# Mutating a minibinder against 2,4-dihydroxyhept-2-ene-1,7-dioic acid aldolase

The target was 2,4-dihydroxyhept-2-ene-1,7-dioic acid aldolase from Roseobacteraceae.

Target sequence: MQDPIHDAGTFESANARQYMKQLCKHFAHKVETRLTDDTGEIDFPFGKAHLEATDARLDVRLAAPDEDGLLKARQVIDNHLCRFAFREEVKTVTWQSAA

Starting binder sequence: SDEIYRRLIRAFFARDAAGLDRLLRRYAGQDRAVRRAYELARAYRRILRPRRYRRILFRIVGELFAGFFILN

Predicted complex (target, then binder):
Amino acid sequence: MQDPIHDAGTFESANARQYMKQLCKHFAHKVETRLTDDTGEIDFPFGKAHLEATDARLDVRLAAPDEDGLLKARQVIDNHLCRFAFREEVKTVTWQSAA
Amino acid sequence: SDEIYRRLIRAFFARDAAGLDRLLRRYAGQDRAVRRAYELARAYRRILRPRRYRRILFRIVGELFAGFFILN
Repeated sequence: MQDPIHDAGTFESANARQYMKQLCKHFAHKVETRLTDDTGEIDFPFGKAHLEATDARLDVRLAAPDEDGLLKARQVIDNHLCRFAFREEVKTVTWQSAA
Repeated sequence: SDEIYRRLIRAFFARDAAGLDRLLRRYAGQDRAVRRAYELARAYRRILRPRRYRRILFRIVGELFAGFFILN
């Protein structure tokens, strides 16, 4: 029995709720997503993303079958957040695994 | 196009290995990344036992999806 492996990270922004909505709506045409005002979930083929937003921060939790799946999920999230937040400082999620 | 990838994603979540094989072959002429995935899968299909081929097929298609989602 294989259990998924996990990563977590944060993205500081006053626009965190809007970016979470953008992420979920962007991918909803291709994969299953679930969205509320404060949470989002995206079911990528290579891993799952769970999002939680406040007025100041977006928390991201990833689950995948292996490190390759985590890498892919991180890259997808980072690339899209960077593009959505183009008016802010250039930044990506601060992943716990990056230590 | 997005429709090729939506069909592949649907078959992937349905765990439909035969469907994935069929879709890769069908759309190999229409998408460069799908063609590369098809050629790689075909090479492995020749040499691997069915259960191991199935595992590799899903990995190949997973890589194809990652490339698609990073760009789109």

All structures and binding effects described here were predicted by computation, and none was measured in an experiment.

## Round 1: Phe12Ile

The Phe12Ile variant was predicted to bind far worse than the starting design, which served as the first baseline. Phe12, in helix 1 of the binder, had rested against target Pro45. With isoleucine there, the binder could not be placed reliably on the target, so no new contacts could be assigned. Aromatic rings stack well against proline, and the loss of that flat face may explain the result. Phe12 was retained.

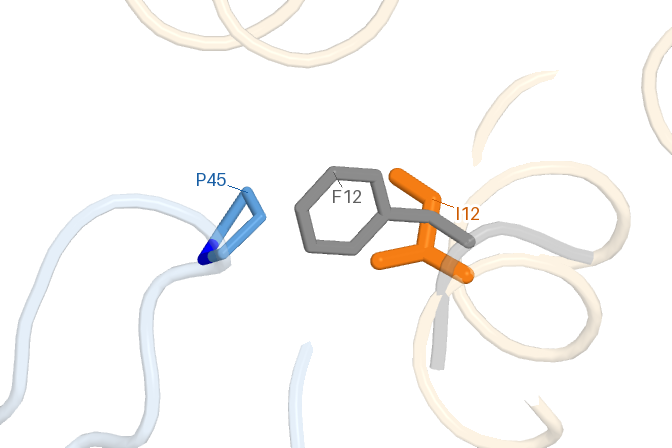
Phe12Ile beside target Pro45, with the old side chain in gray, the new one in orange and the target in blue. In every panel, a dashed line is a polar contact in that particular model; the discussion ignores those that don't recur across predictions.

## Round 2: Leu71Ala

Against the target, the Leu71Ala variant performed better than the baseline in the predictions. Leu71, at the end of binder helix 4, only grazed target Arg83, and alanine did the same. The large hydrophobic side chain apparently contributed little to the interface, although the contacts did not explain why trimming it helped. The variant became the baseline.

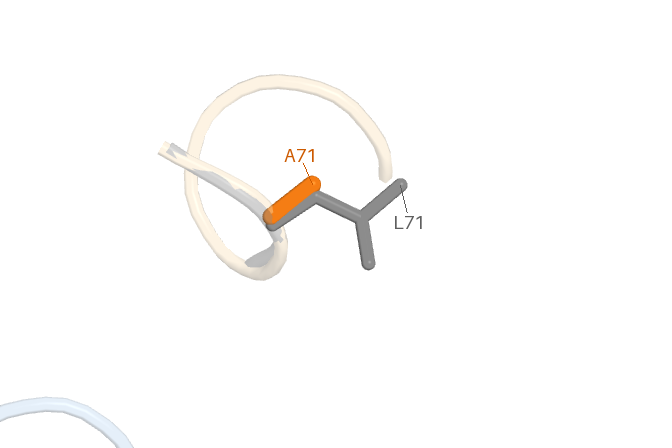
Leu71Ala on the binder, with no target residue near enough to be drawn.

## Round 3: Phe68Tyr

The Phe68Tyr variant showed essentially unchanged predicted binding. At this helix 4 position, either ring lay against target Lys30. The methylene groups of lysine offer a surface for aromatic packing, and the added hydroxyl seemed neither to help nor to interfere. The baseline kept Phe68.

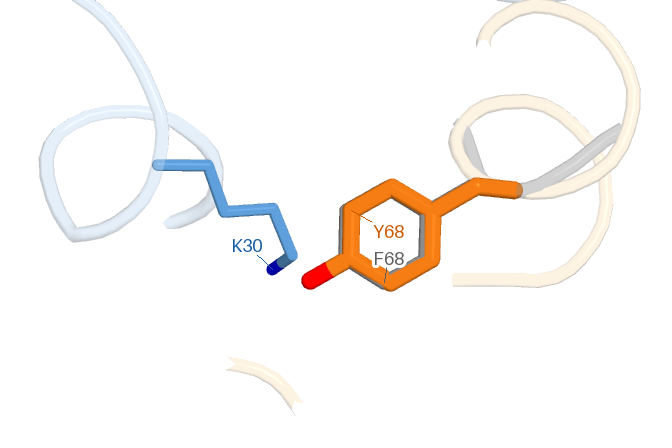
Phe68Tyr next to target Lys30.

## Round 4: Phe13Ser

When Phe13Ser was introduced into the baseline, predicted binding was weakened. Phe13 in helix 1 had packed against target Pro45, whereas serine made no consistent contact with the target. Binder Ile9 also lost its packing against target Val31. A small polar side chain probably could not cover the nonpolar surface that the ring had reached, and the mutation was dropped.

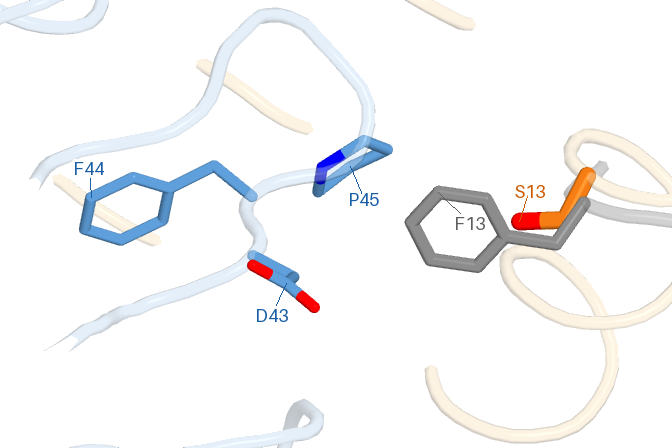
Phe13Ser with target Asp43, Phe44 and Pro45.

## Round 5: Ile70Phe

The predicted effect of Ile70Phe was to leave binding about as it was. Ile70 in helix 4 sat against target Gln75 and Val76. Phenylalanine kept the Gln75 contact but exchanged Val76 for target Asn79, with which it also formed a backbone hydrogen bond. The gains and losses appeared to balance, and Ile70 stayed.

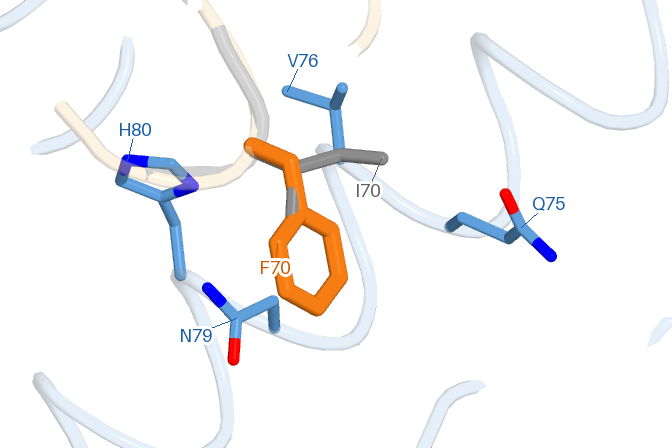
Ile70Phe with target Gln75, Val76, Asn79 and His80.

## Round 6: Phe13Val

The Phe13Val variant was predicted to bind worse than the baseline. Unlike serine, valine still reached target Pro45, and binder Asn72 gained a contact with target Lys30. However, binder Ile9 again parted from target Val31. Taken with the serine result, this suggested that position 13 needed the size or flatness of a ring as well as hydrophobicity. Phe13 was kept.

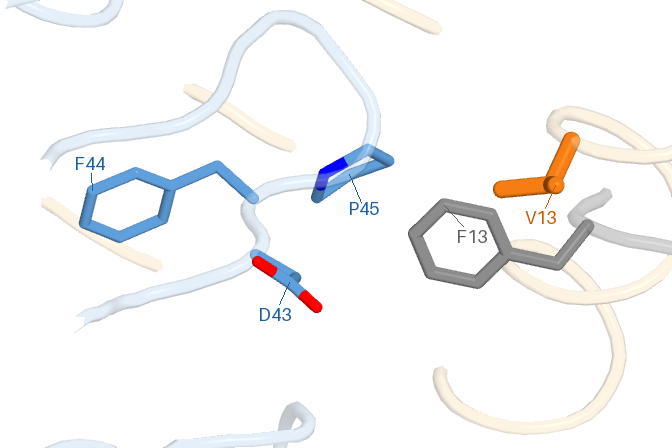
Phe13Val with target Asp43, Phe44 and Pro45.

## Round 7: Gly62Glu

Against the target, the Gly62Glu variant was computed to outperform the baseline. Gly62 in helix 4 had made only marginal contact with target Phe46 and Lys72. Glutamate placed a negative charge near target Asp68, ordinarily an unfavorable pairing, while elsewhere binder Asp2 gained a salt bridge to target Lys30.

The local contact therefore did not account for the gain. The distant salt bridge may have contributed, and glutamate, which favors helices much more than glycine does, may have steadied helix 4. The mutation joined Leu71Ala in the baseline.

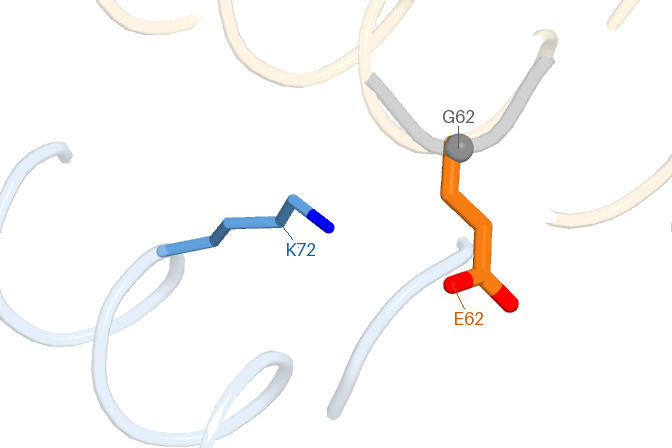
Gly62Glu near target Lys72.

## Round 8: Ile70Gly

The Ile70Gly variant showed greatly reduced predicted binding. In this baseline, Ile70 packed against target Gln75 and Val76 and made backbone hydrogen bonds to target Asn79 and Arg83. Glycine merely brushed target Val76, Asn79, His80 and Arg83, and the salt bridge from binder Asp2 to target Lys30 disappeared. Since phenylalanine had been tolerated, the position probably required hydrophobic bulk, and glycine may also have loosened the end of the helix. Ile70 was retained.

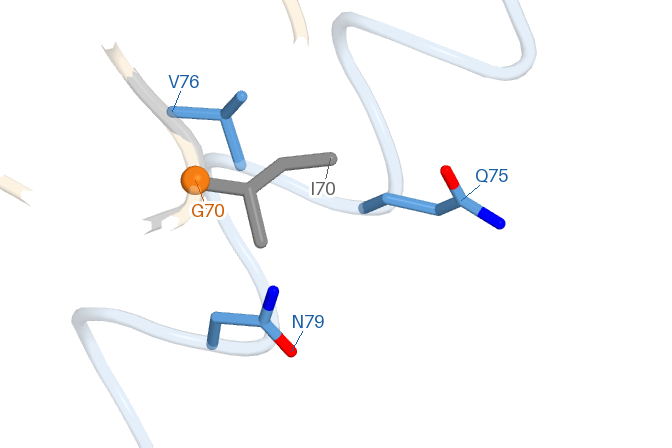
Ile70Gly with target Gln75, Val76 and Asn79.

## Round 9: Phe69Leu

When Phe69Leu was introduced into the baseline, predicted binding improved. Phe69 in helix 4 had occupied a largely hydrophobic pocket formed by target Phe27, Lys30, Val31, Phe44, Pro45, Phe46 and Val76. Leucine touched only Phe27, Lys30, Pro45 and Phe46 of that pocket. In addition, binder Phe65 lost contact with target Phe46, and binder Asn72 lost its backbone hydrogen bond to target His80.

The improvement thus came with fewer contacts, which alone could not explain it. Leucine is smaller and well suited to a helix, so it may have fitted with less strain. The mutation was carried forward.

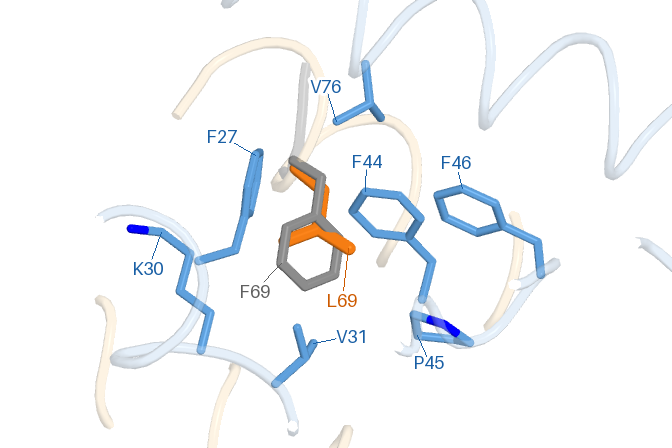
Phe69Leu among target Phe27, Lys30, Val31, Phe44, Pro45, Phe46 and Val76.

## Round 10: Phe68Tyr

The computed effect of Phe68Tyr, now next to binder Leu69, was to leave binding much the same. Tyrosine again leaned on target Lys30 as phenylalanine had. The intervening mutations had apparently created no use for the hydroxyl, and the baseline was unchanged.

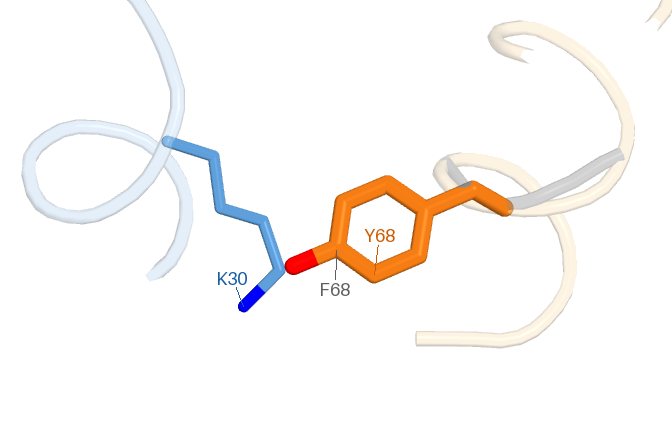
Phe68Tyr beside target Lys30.

## Round 11: Glu63Asp

The Glu63Asp variant was predicted to bind about as well as the baseline. Glu63 in helix 4 formed a salt bridge with target Lys72 while lying near the like charge of target Asp68. Aspartate preserved both the attraction and the repulsion despite being a methylene group shorter, so side-chain length seemed to matter little. Glu63 stayed.

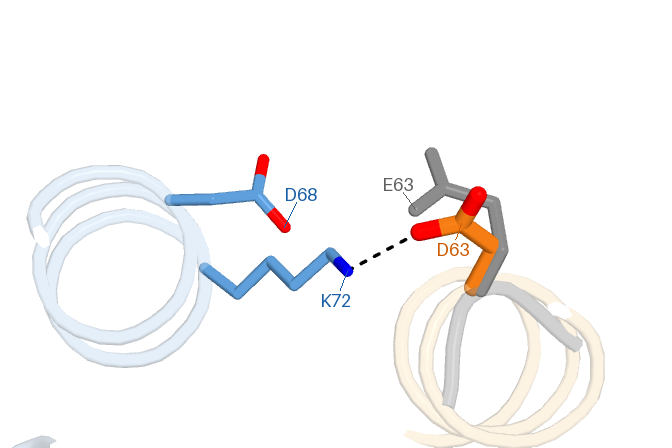
Glu63Asp with target Asp68 and Lys72.

## Round 12: Leu69Ile

Against the target, the Leu69Ile variant performed far worse than the baseline in the predictions. Isoleucine kept contact with target Phe27, Pro45 and Phe46, lost Lys30, and reached Phe44 and Val76. Meanwhile binder Ile9 left target Pro45, and binder Ile70 lost its backbone hydrogen bond to target Asn79.

Because leucine and isoleucine are isomers, the difference pointed to shape. Isoleucine branches at the β-carbon, close to the backbone, and this may have disturbed how the helix sat in the pocket. Leu69 was retained.

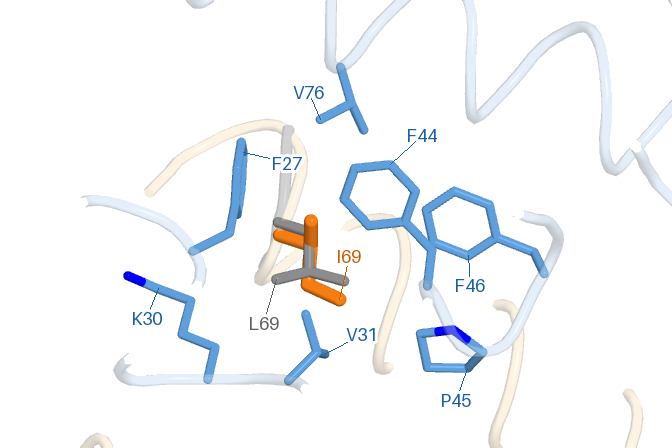
Leu69Ile among target Phe27, Lys30, Val31, Phe44, Pro45, Phe46 and Val76.

## Round 13: Leu69Val

The Leu69Val variant showed sharply reduced predicted binding. Valine touched target Phe27, Phe44 and Phe46 but lacked leucine's contacts with target Lys30 and Pro45. Binder Phe65 gained packing against target Val31, and binder Asn72 recovered its backbone hydrogen bond to target His80, but these did not compensate. Valine is also β-branched, which supported the inference that such branching suited this pocket poorly. The baseline kept Leu69.

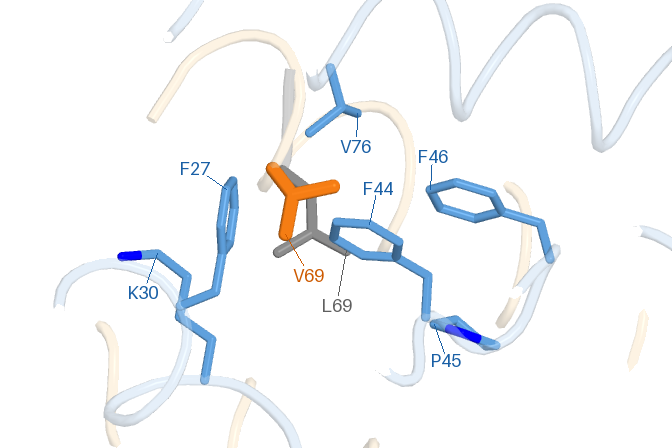
Leu69Val among target Phe27, Lys30, Phe44, Pro45, Phe46 and Val76.

## Round 14: Phe65Met

When Phe65Met was introduced into the baseline, predicted binding was left essentially unchanged. At this helix 4 position, methionine lay against target Pro45 as the ring had. Binder Glu62 gained packing against target Phe46 and a salt bridge to target Lys72, while binder Ile9 lost contact with target Pro45. A flexible hydrophobic side chain appeared to be an adequate substitute, but it offered no advantage and Phe65 stayed.

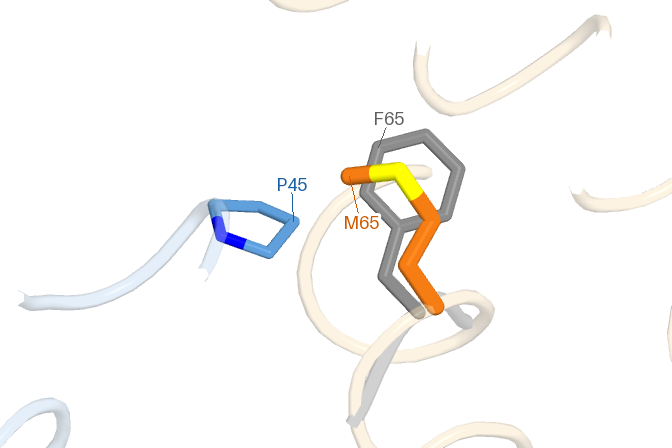
Phe65Met next to target Pro45.

## Round 15: Phe12Trp

The predicted effect of Phe12Trp was to weaken binding. Tryptophan maintained the contact with target Pro45, but binder Leu69 lost its own contact with that proline. Binder Glu62 again gained packing against target Phe46 and a salt bridge to target Lys72. The penalty was milder than that of isoleucine in Round 1, suggesting that position 12 favored an aromatic ring but that the larger indole disturbed nearby packing. The mutation was dropped.

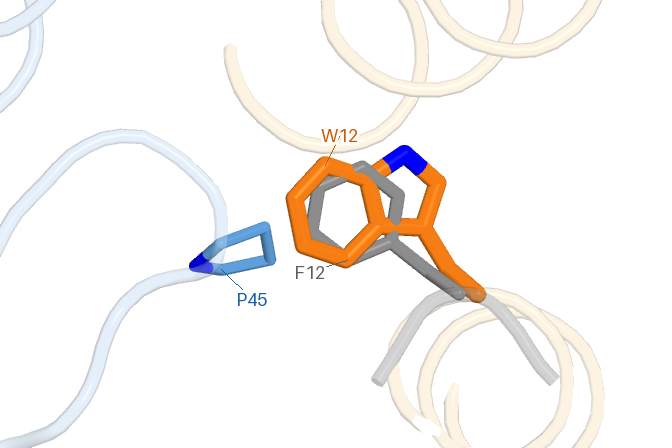
Phe12Trp beside target Pro45.

## Round 16: Phe13Val

The Phe13Val variant, made this time with binder Glu62 and Leu69 in place, was predicted to bind worse than the baseline. Phe13 had rested on target Pro45, and here valine held no lasting contact with the target. Valine had therefore fallen short whether or not it touched the proline, consistent with a need for the larger ring. Phe13 was kept.

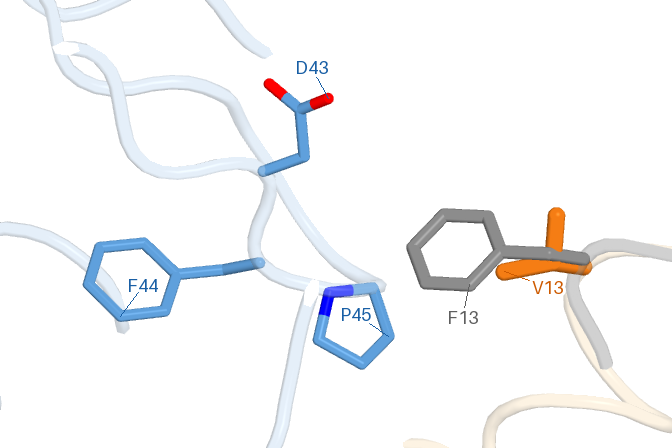
Phe13Val near target Asp43, Phe44 and Pro45.

## Round 17: Ala66Ile

Against the target, the Ala66Ile variant was computed to perform far worse than the baseline. Both side chains at this helix 4 position contacted target Phe46 and Lys72, and binder Glu62 gained a salt bridge to that lysine. Losses, however, ran along the helix. Binder Arg59 lost its salt bridge to target Asp66, while binder Leu69 and Ile70 separated from target Pro45 and Gln75, respectively. The bulky, β-branched side chain probably acted as a wedge where alanine had allowed a close approach. Ala66 was retained.

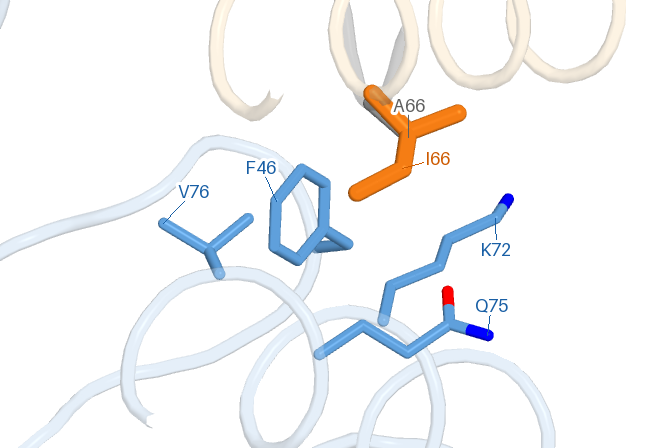
Ala66Ile with target Phe46, Lys72, Gln75 and Val76.

## The final design

The best design overall was Gly62Glu/Phe69Leu/Leu71Ala, which was predicted to bind far better than the starting design, with a confidently modelled interface.

Final binder sequence: SDEIYRRLIRAFFARDAAGLDRLLRRYAGQDRAVRRAYELARAYRRILRPRRYRRILFRIVEELFAGFLIAN

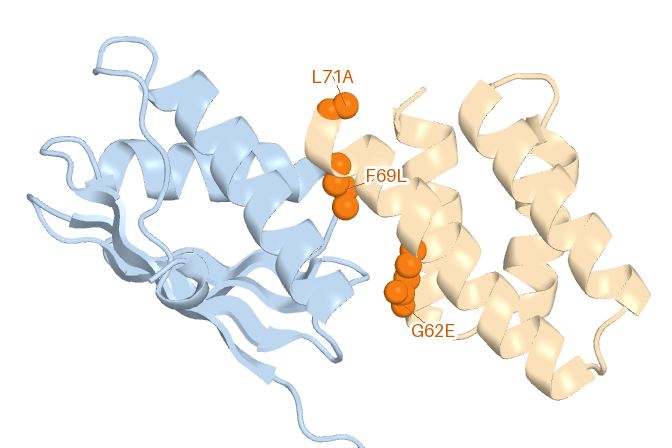
The whole final complex, with the target in pale blue, the binder in pale orange and the side chains that differ from the start as orange spheres.

## What this target wants from a binder

The predictions favored a hydrophobic interface built around target Pro45 and the adjoining pocket lined by Phe27 and Phe46. Binder Ile9, Phe12 and Phe13 in helix 1 and Phe65 and Leu69 in helix 4 all converged on the proline. Of the side chains tried, phenylalanine was preferred at binder positions 12 and 13, leucine at 69 and the small alanine at 66. Position 70 called for a substantial hydrophobic residue, isoleucine or phenylalanine, against target Gln75.

Other binder positions were more permissive, accepting phenylalanine or methionine at 65, phenylalanine or tyrosine at 68, and either acidic residue at 63. Salt bridges from binder Asp2, Arg59 and Glu63 to target Lys30, Asp66 and Lys72, respectively, accompanied the hydrophobic contacts. Glutamate at binder position 62 and alanine at 71 were also favored, though neither made a clear contact in the final complex.

The predictions argued against β-branched residues at binder position 69, isoleucine's bulk at 66, glycine at 70, small side chains at 13, and either losing or enlarging the ring at 12. In the central pocket, they appeared to favor a well-matched shape over a greater number of contacts.